The binder covers a mostly helical surface of a MarR family DNA-binding transcriptional regulator from Bacillaceae, where nonpolar side chains lie among basic and polar ones, bordered by loops. All structures and binding outcomes here come from computation, and none has been measured.

Target sequence: MNCNNHPDSRSTKFLHTFWRVNRNMMRFIHKTALENDLSIPQYSVLMTIAPKKEMTQKQLGEVLQIPKSTLSTAVDGLVQTEWLLRQPVPDNRREMQLILSEKGNSLFEKISQQKGSIHCTIESIMDTLTEKQFKEFQATLLHIADFLENETISKENNQND

Starting binder: SDVFIVLIVEFFAETIADQYELYKEAGKLPEDLEKYAPEIFELLKEILEKVKKQENSEIFPELAKLQNDGFNAFFAGNGEKTVEIIKKIKELL

Folding the sequences together gives this model.
């Protein structure tokens, strides 16, 4: 079977639409960061930590997959503004725990409600959908995510025999 | 030309251009990006032209890694590193 050989195949249409969405989402994300005086790496760190309230710097590096020096610089800036607090992990003092401060949580909440932010923009888009449209959209996305994750796991297990 | 290779190179170049314009509109363009911008955009034009002739889809894993590295350098405001990475993309194509 021949993959991706037709300009108007369903896979090609999906990839074009996905990249178009992704590019525009990145524009809104980056604009939101700039409007709040955050570097792009600082925004990424803050938004990754905020739902969990705390993470180790090692965990952040694994999630964000940015250069170690870039991560360290972003974290230092967020600590200097007191949006994050930094302390050694109790059981491993060579590892640093990062904790969202009350000031940092207030910034996260502010950003989440800013008109024109990625957060408000996504909320507005979801509000245009019926409940049925949203459920079907979510189910389709989860199906794609599950298939891709399972495909990756299956290939790794077969190669590790 | 390979459709997916063309699409991801176009996405890379367009995303960098979009972010550069956002920096300029906000008055927050990092000095190193401004310094290297002429070379960055010339290299982006070159890779967009080279990718049109690219038929080898086997380069995708290395290309994707280089583009991720290029995004990270650019979003960090490191113009010099961005140039280095785009040159590697050009050589790969």

Edits always refer to the binder. Each variant is compared with the baseline, the best design so far, beginning with the starting binder.

## Variant 1

Q: Is predicted binding enhanced by F4->L + D18->E?

A: No, greatly diminished. In binder helix 1, F4 rests against target L15, while D18 forms a salt bridge with target R23 and touches target R27. Although both edits are conservative, the variant cannot be placed reliably on the target, and neither can be singled out. Both are dropped.

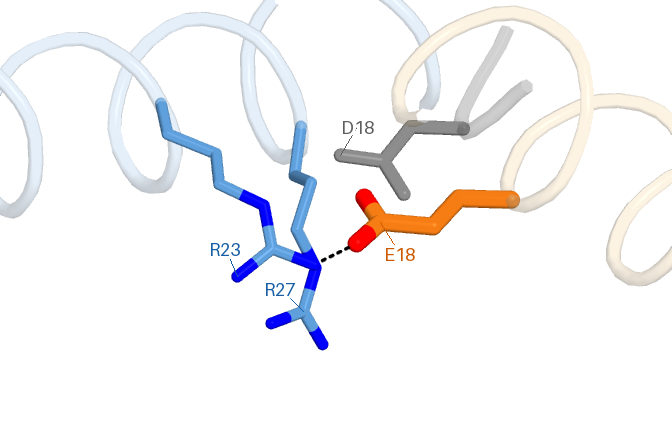
D18->E beside target R23 and R27, with the old side chain gray, the new one orange and target residues blue. These views use one predicted model apiece and draw its polar contacts as dashes; some don't hold up in repeat predictions, and the text doesn't count them.

## Variant 2

Q: What is I8->F + F11->Y likely to do to binding?

A: Likely enhance it. In helix 1, F8 meets target W19 as isoleucine does, while Y11 keeps phenylalanine's contacts with target W19, N22 and R23 and adds a hydrogen bond to N22. Binder N72 loses touch with target I66. Aromatic packing, the new bond or both may explain the gain. Both edits enter the baseline.

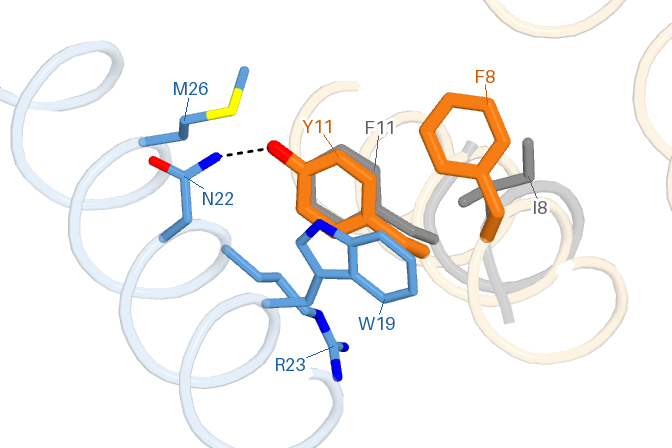
I8->F + F11->Y with target W19, N22, R23 and M26.

## Variant 3

Q: Is D2->T + E14->W predicted to bind better than the baseline, worse, or the same?

A: Far worse. In the baseline, loop residue D2 hydrogen-bonds to target N5, and E14 in helix 1 pairs with the positive charge of target R23. Tryptophan cannot form that salt bridge, a possible cause, but no dependable complex emerges to examine. The baseline stays.

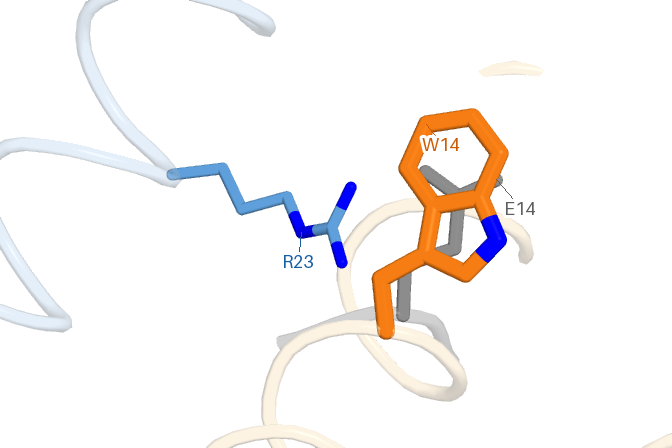
E14->W beside target R23.

## Variant 4

Q: Which better describes D2->L + K28->L: a stronger predicted binder than the baseline, or a weaker one?

A: A much weaker one. Binder loop residue K28 hydrogen-bonds to the backbone of target L34 and forms a salt bridge with target D37. Leucine side chains can replace neither these links nor binder D2's bond to target N5, which may be why the binder's placement becomes uncertain. Neither edit is kept.

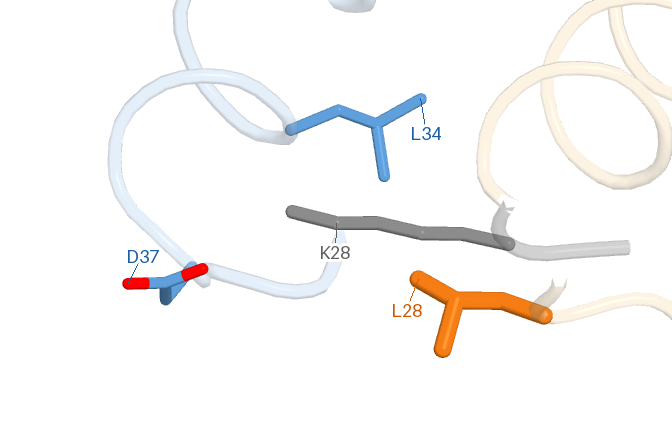
K28->L near target L34 and D37.

## Variant 5

Q: Is modelled binding enhanced by L7->F + L22->A?

A: No, sharply diminished. Along helix 1, L7 lies against target H16 and W19, and L22 against target R27 and K31. A ring might crowd the first site, or alanine underfill the second, but there is no trustworthy bound structure to settle this. Both edits are dropped.

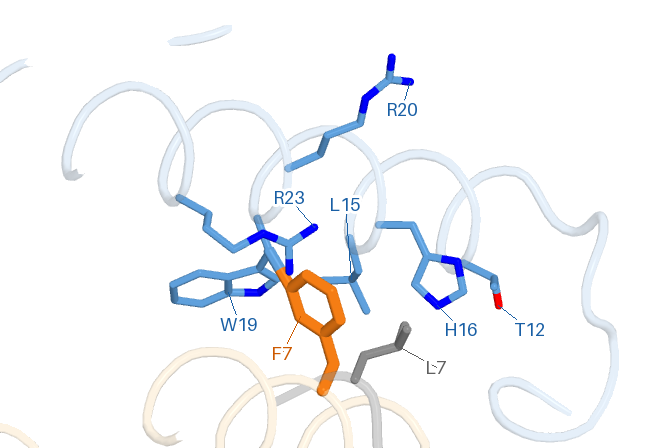
L7->F with target residues including H16 and W19.

## Variant 6

Q: What is L22->Y + K28->R likely to do to binding?

A: Likely diminish it greatly. The edits enlarge the side chain facing target R27 and K31 and the one bonded to target L34 and D37. Despite keeping the positive charge, the variant finds no convincing fit, and the contacts do not reveal why. The baseline stands.

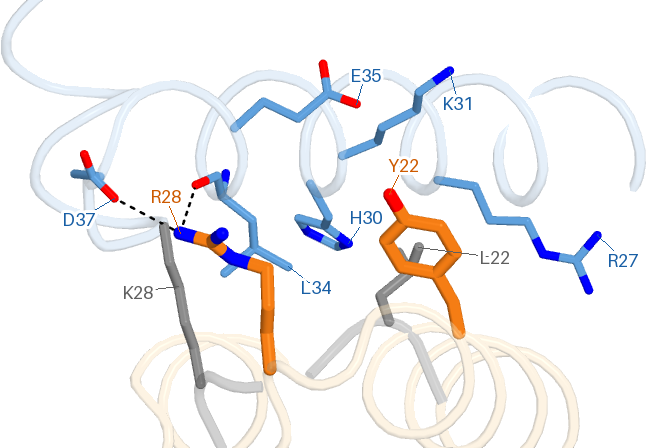
L22->Y + K28->R near target R27, K31, L34 and D37.

## Variant 7

Q: Is F4->Y better, worse, or the same for predicted binding?

A: About the same. Tyrosine retains the contact with target L15, reaches target N5, S11 and T12, and hydrogen-bonds to S11. Meanwhile, binder Y11 stops packing against target N22. The extra contacts bring no clear benefit, so F4 remains.

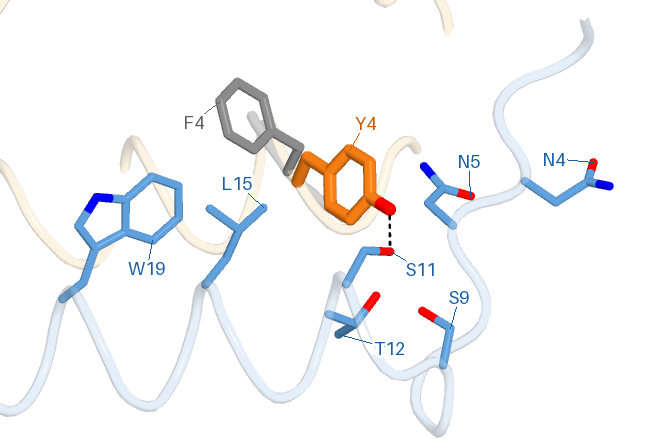
F4->Y with target N5, S11, T12 and L15.

## Variant 8

Q: Is F4->V expected to make a stronger binder than the baseline, or a weaker one?

A: A stronger binder. Valine still touches target L15 and also meets target W19, as binder F60 now does. The compact side chain may let the binder settle more closely than either ring allows. V4 is carried forward.

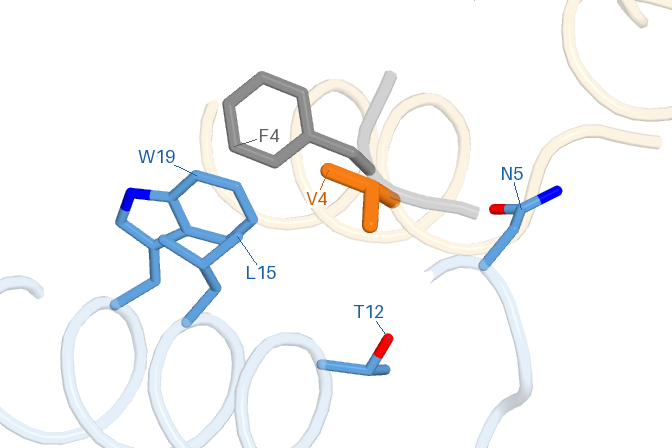
F4->V with target N5, T12, L15 and W19.

## Variant 9

Q: Is computed binding enhanced by Q19->N + N72->W?

A: Yes, greatly enhanced. In helix 3, W72 preserves asparagine's hydrogen bond to the target Q65 backbone and its contact with target P67, and adds packing against target P41, S44 and I66. In helix 1, the shorter N19 still hydrogen-bonds to target H30 but no longer packs against it. Among other shifts, binder V3 engages target N5, while binder V4 and F60 leave target W19.

Tryptophan's broad ring covering a largely nonpolar patch is a plausible cause, though the edits are not tested separately. Both join the baseline.

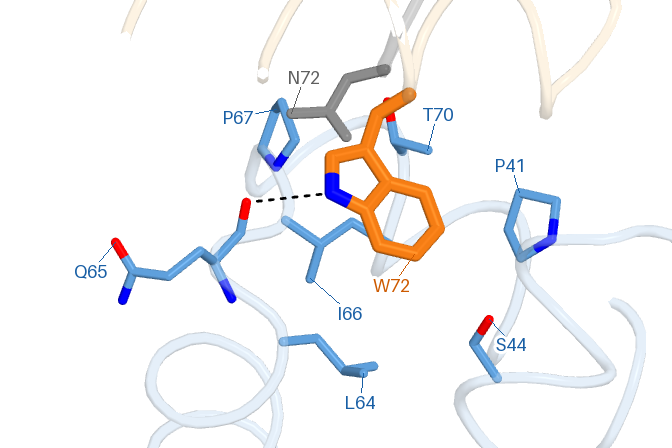
N72->W among target P41, S44, Q65, I66 and P67.

## Variant 10

Q: What is D69->S + W72->S likely to do to binding?

A: Likely diminish it severely. Of tryptophan's partners, S72 retains only target P67. Also in helix 3, D69 merely grazes that proline, and S69 makes no lasting contact. Binder Y11 loses its bond to target N22 too. Removing the large ring probably matters most, though that edit is not isolated. Neither is kept.

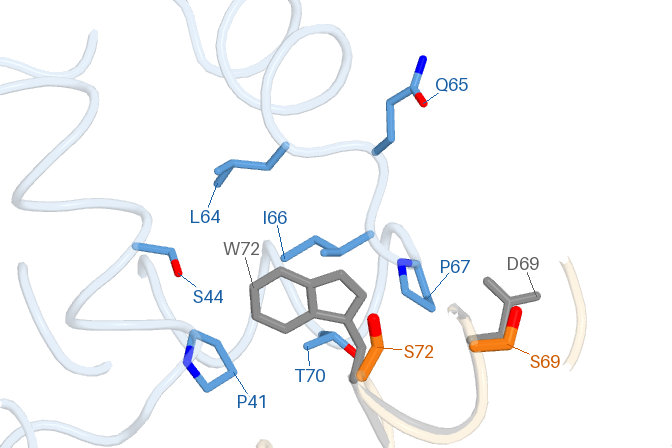
D69->S + W72->S near target P41, S44, Q65, I66 and P67.

## Variant 11

Q: Should F8->W be expected to bind better than the baseline, worse, or the same?

A: Much the same. Either ring leans on target W19, and the larger one finds no additional partner, suggesting that phenylalanine already covers the useful surface. F8 stays.

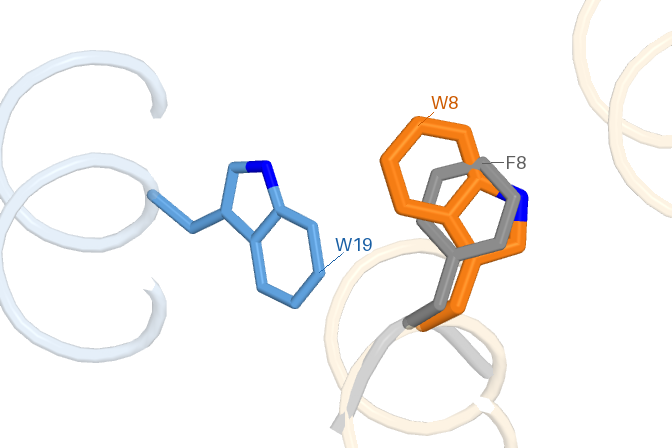
F8->W beside target W19.

## Variant 12

Q: Which describes D2->N + F74->L: a stronger predicted binder, or a weaker one?

A: Neither; it is roughly equivalent. Binder position 2 goes from brushing target N5 to making a backbone hydrogen bond with it. Binder S1 gains a similar bond, and W72 reaches target L64. Position 74, in helix 3, has no consistent target contact with either side chain. The baseline is unchanged.

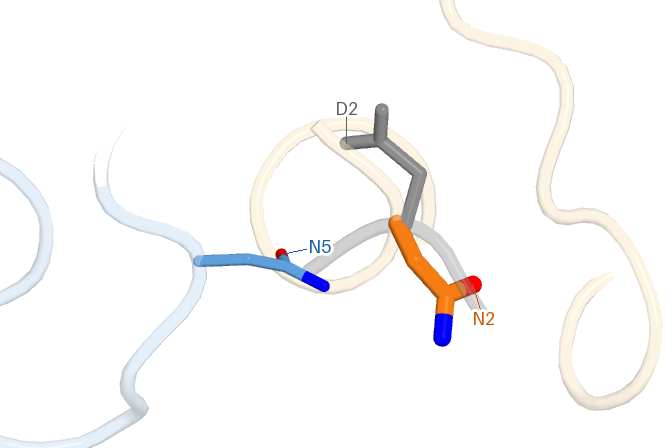
D2->N beside target N5.

## Variant 13

Q: Is predicted binding enhanced by D2->S + V3->L?

A: No, essentially unaltered. At the start of helix 1, V3 contacts target N5, P7 and T12, with a backbone hydrogen bond to N5. L3 only skims target T12, and S2 gives up aspartate's faint contact with target N5. This edge of the interface appears to contribute little. Neither edit is adopted.

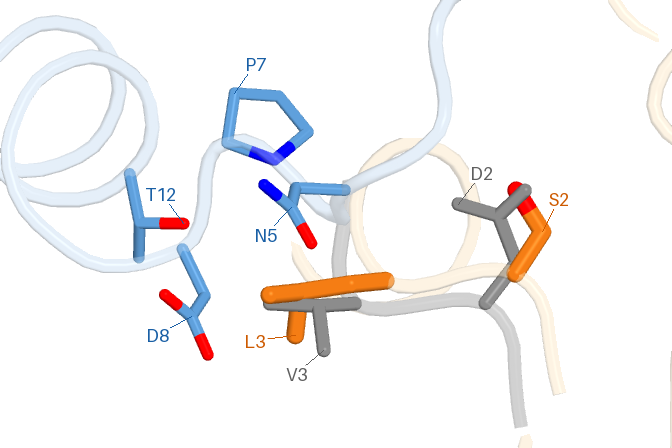
D2->S + V3->L near target N5, P7, D8 and T12.

## Variant 14

Q: What is F75->Q likely to do to binding?

A: Likely diminish it. From helix 3, F75 spans target M26, H30 and I40, whereas glutamine reaches only I40. Binder T15 also loses target M26, and binder L22 trades target K31 and L34 for R27. A flexible, polar amide seems a poor substitute for a ring on this mostly hydrophobic patch. F75 stays.

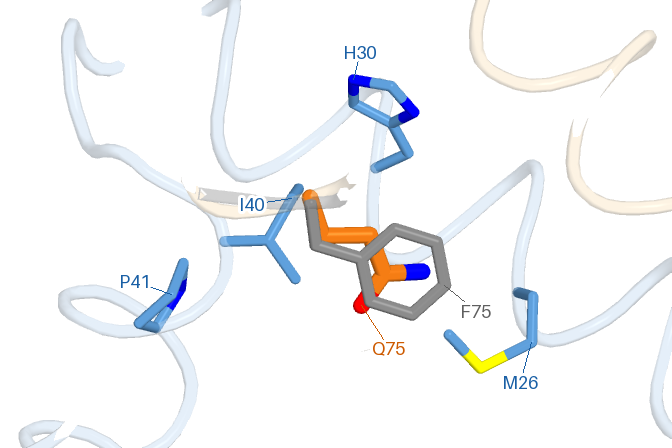
F75->Q with target M26, H30, I40 and P41.

## Variant 15

Q: Is V4->I + L22->Y better, worse, or the same for modelled binding?

A: About the same. I4 keeps target L15 and adds target W19, while Y22 meets target H30, K31 and L34 just as leucine does. Elsewhere, binder D2 gains a hydrogen bond, while V3 and Y11 lose theirs. Tolerance of Y22 here points toward K28->R as the problem in variant 6, although the baselines differ. Neither edit is kept.

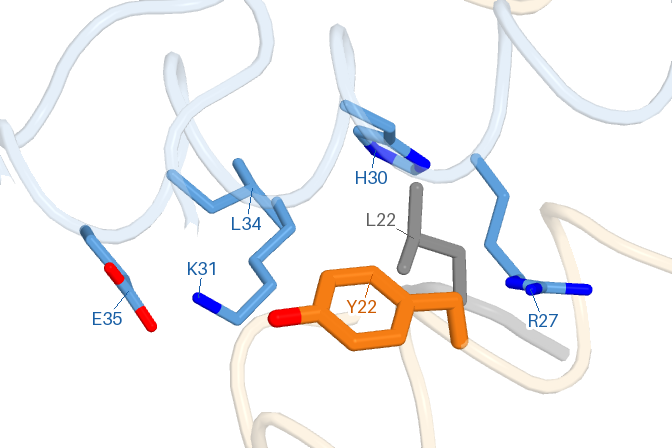
L22->Y with target R27, H30, K31, L34 and E35.

## What the predictions favor

The best design is variant 9, predicted to bind far better than the start. It carries F4->V + I8->F + F11->Y + Q19->N + N72->W.

Final binder: SDVVIVLFVEYFAETIADNYELYKEAGKLPEDLEKYAPEIFELLKEILEKVKKQENSEIFPELAKLQNDGFWAFFAGNGEKTVEIIKKIKELL

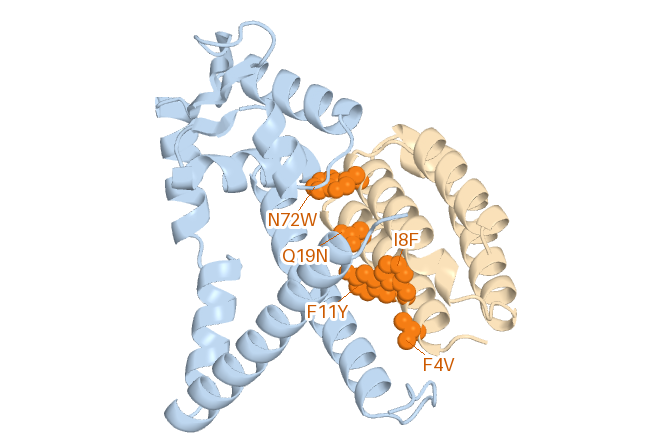
The final complex, with the target pale blue, the binder pale orange and side chains that differ from the start as orange spheres.

In binder helix 3, the predictions favor two aromatic side chains: tryptophan at 72, across target P41, I66 and P67, and phenylalanine at 75, against target M26, H30 and I40. In helix 1, they favor a compact, branched residue at 4 and, as a pair, rings at 8 and 11 around target W19. Binder Y11 and N19 supply hydrogen bonds, while L7 and L22 add nonpolar packing.

The favored design also matches charges, with binder E14 and D18 facing target R23 and binder K28 facing target D37. Every variant altering these fares far worse, though each includes a second edit. The predictions argue against disturbing those salt bridges or placing smaller polar residues at 72 and 75, and show no reward for extra bulk at 4 or for enlarging F8.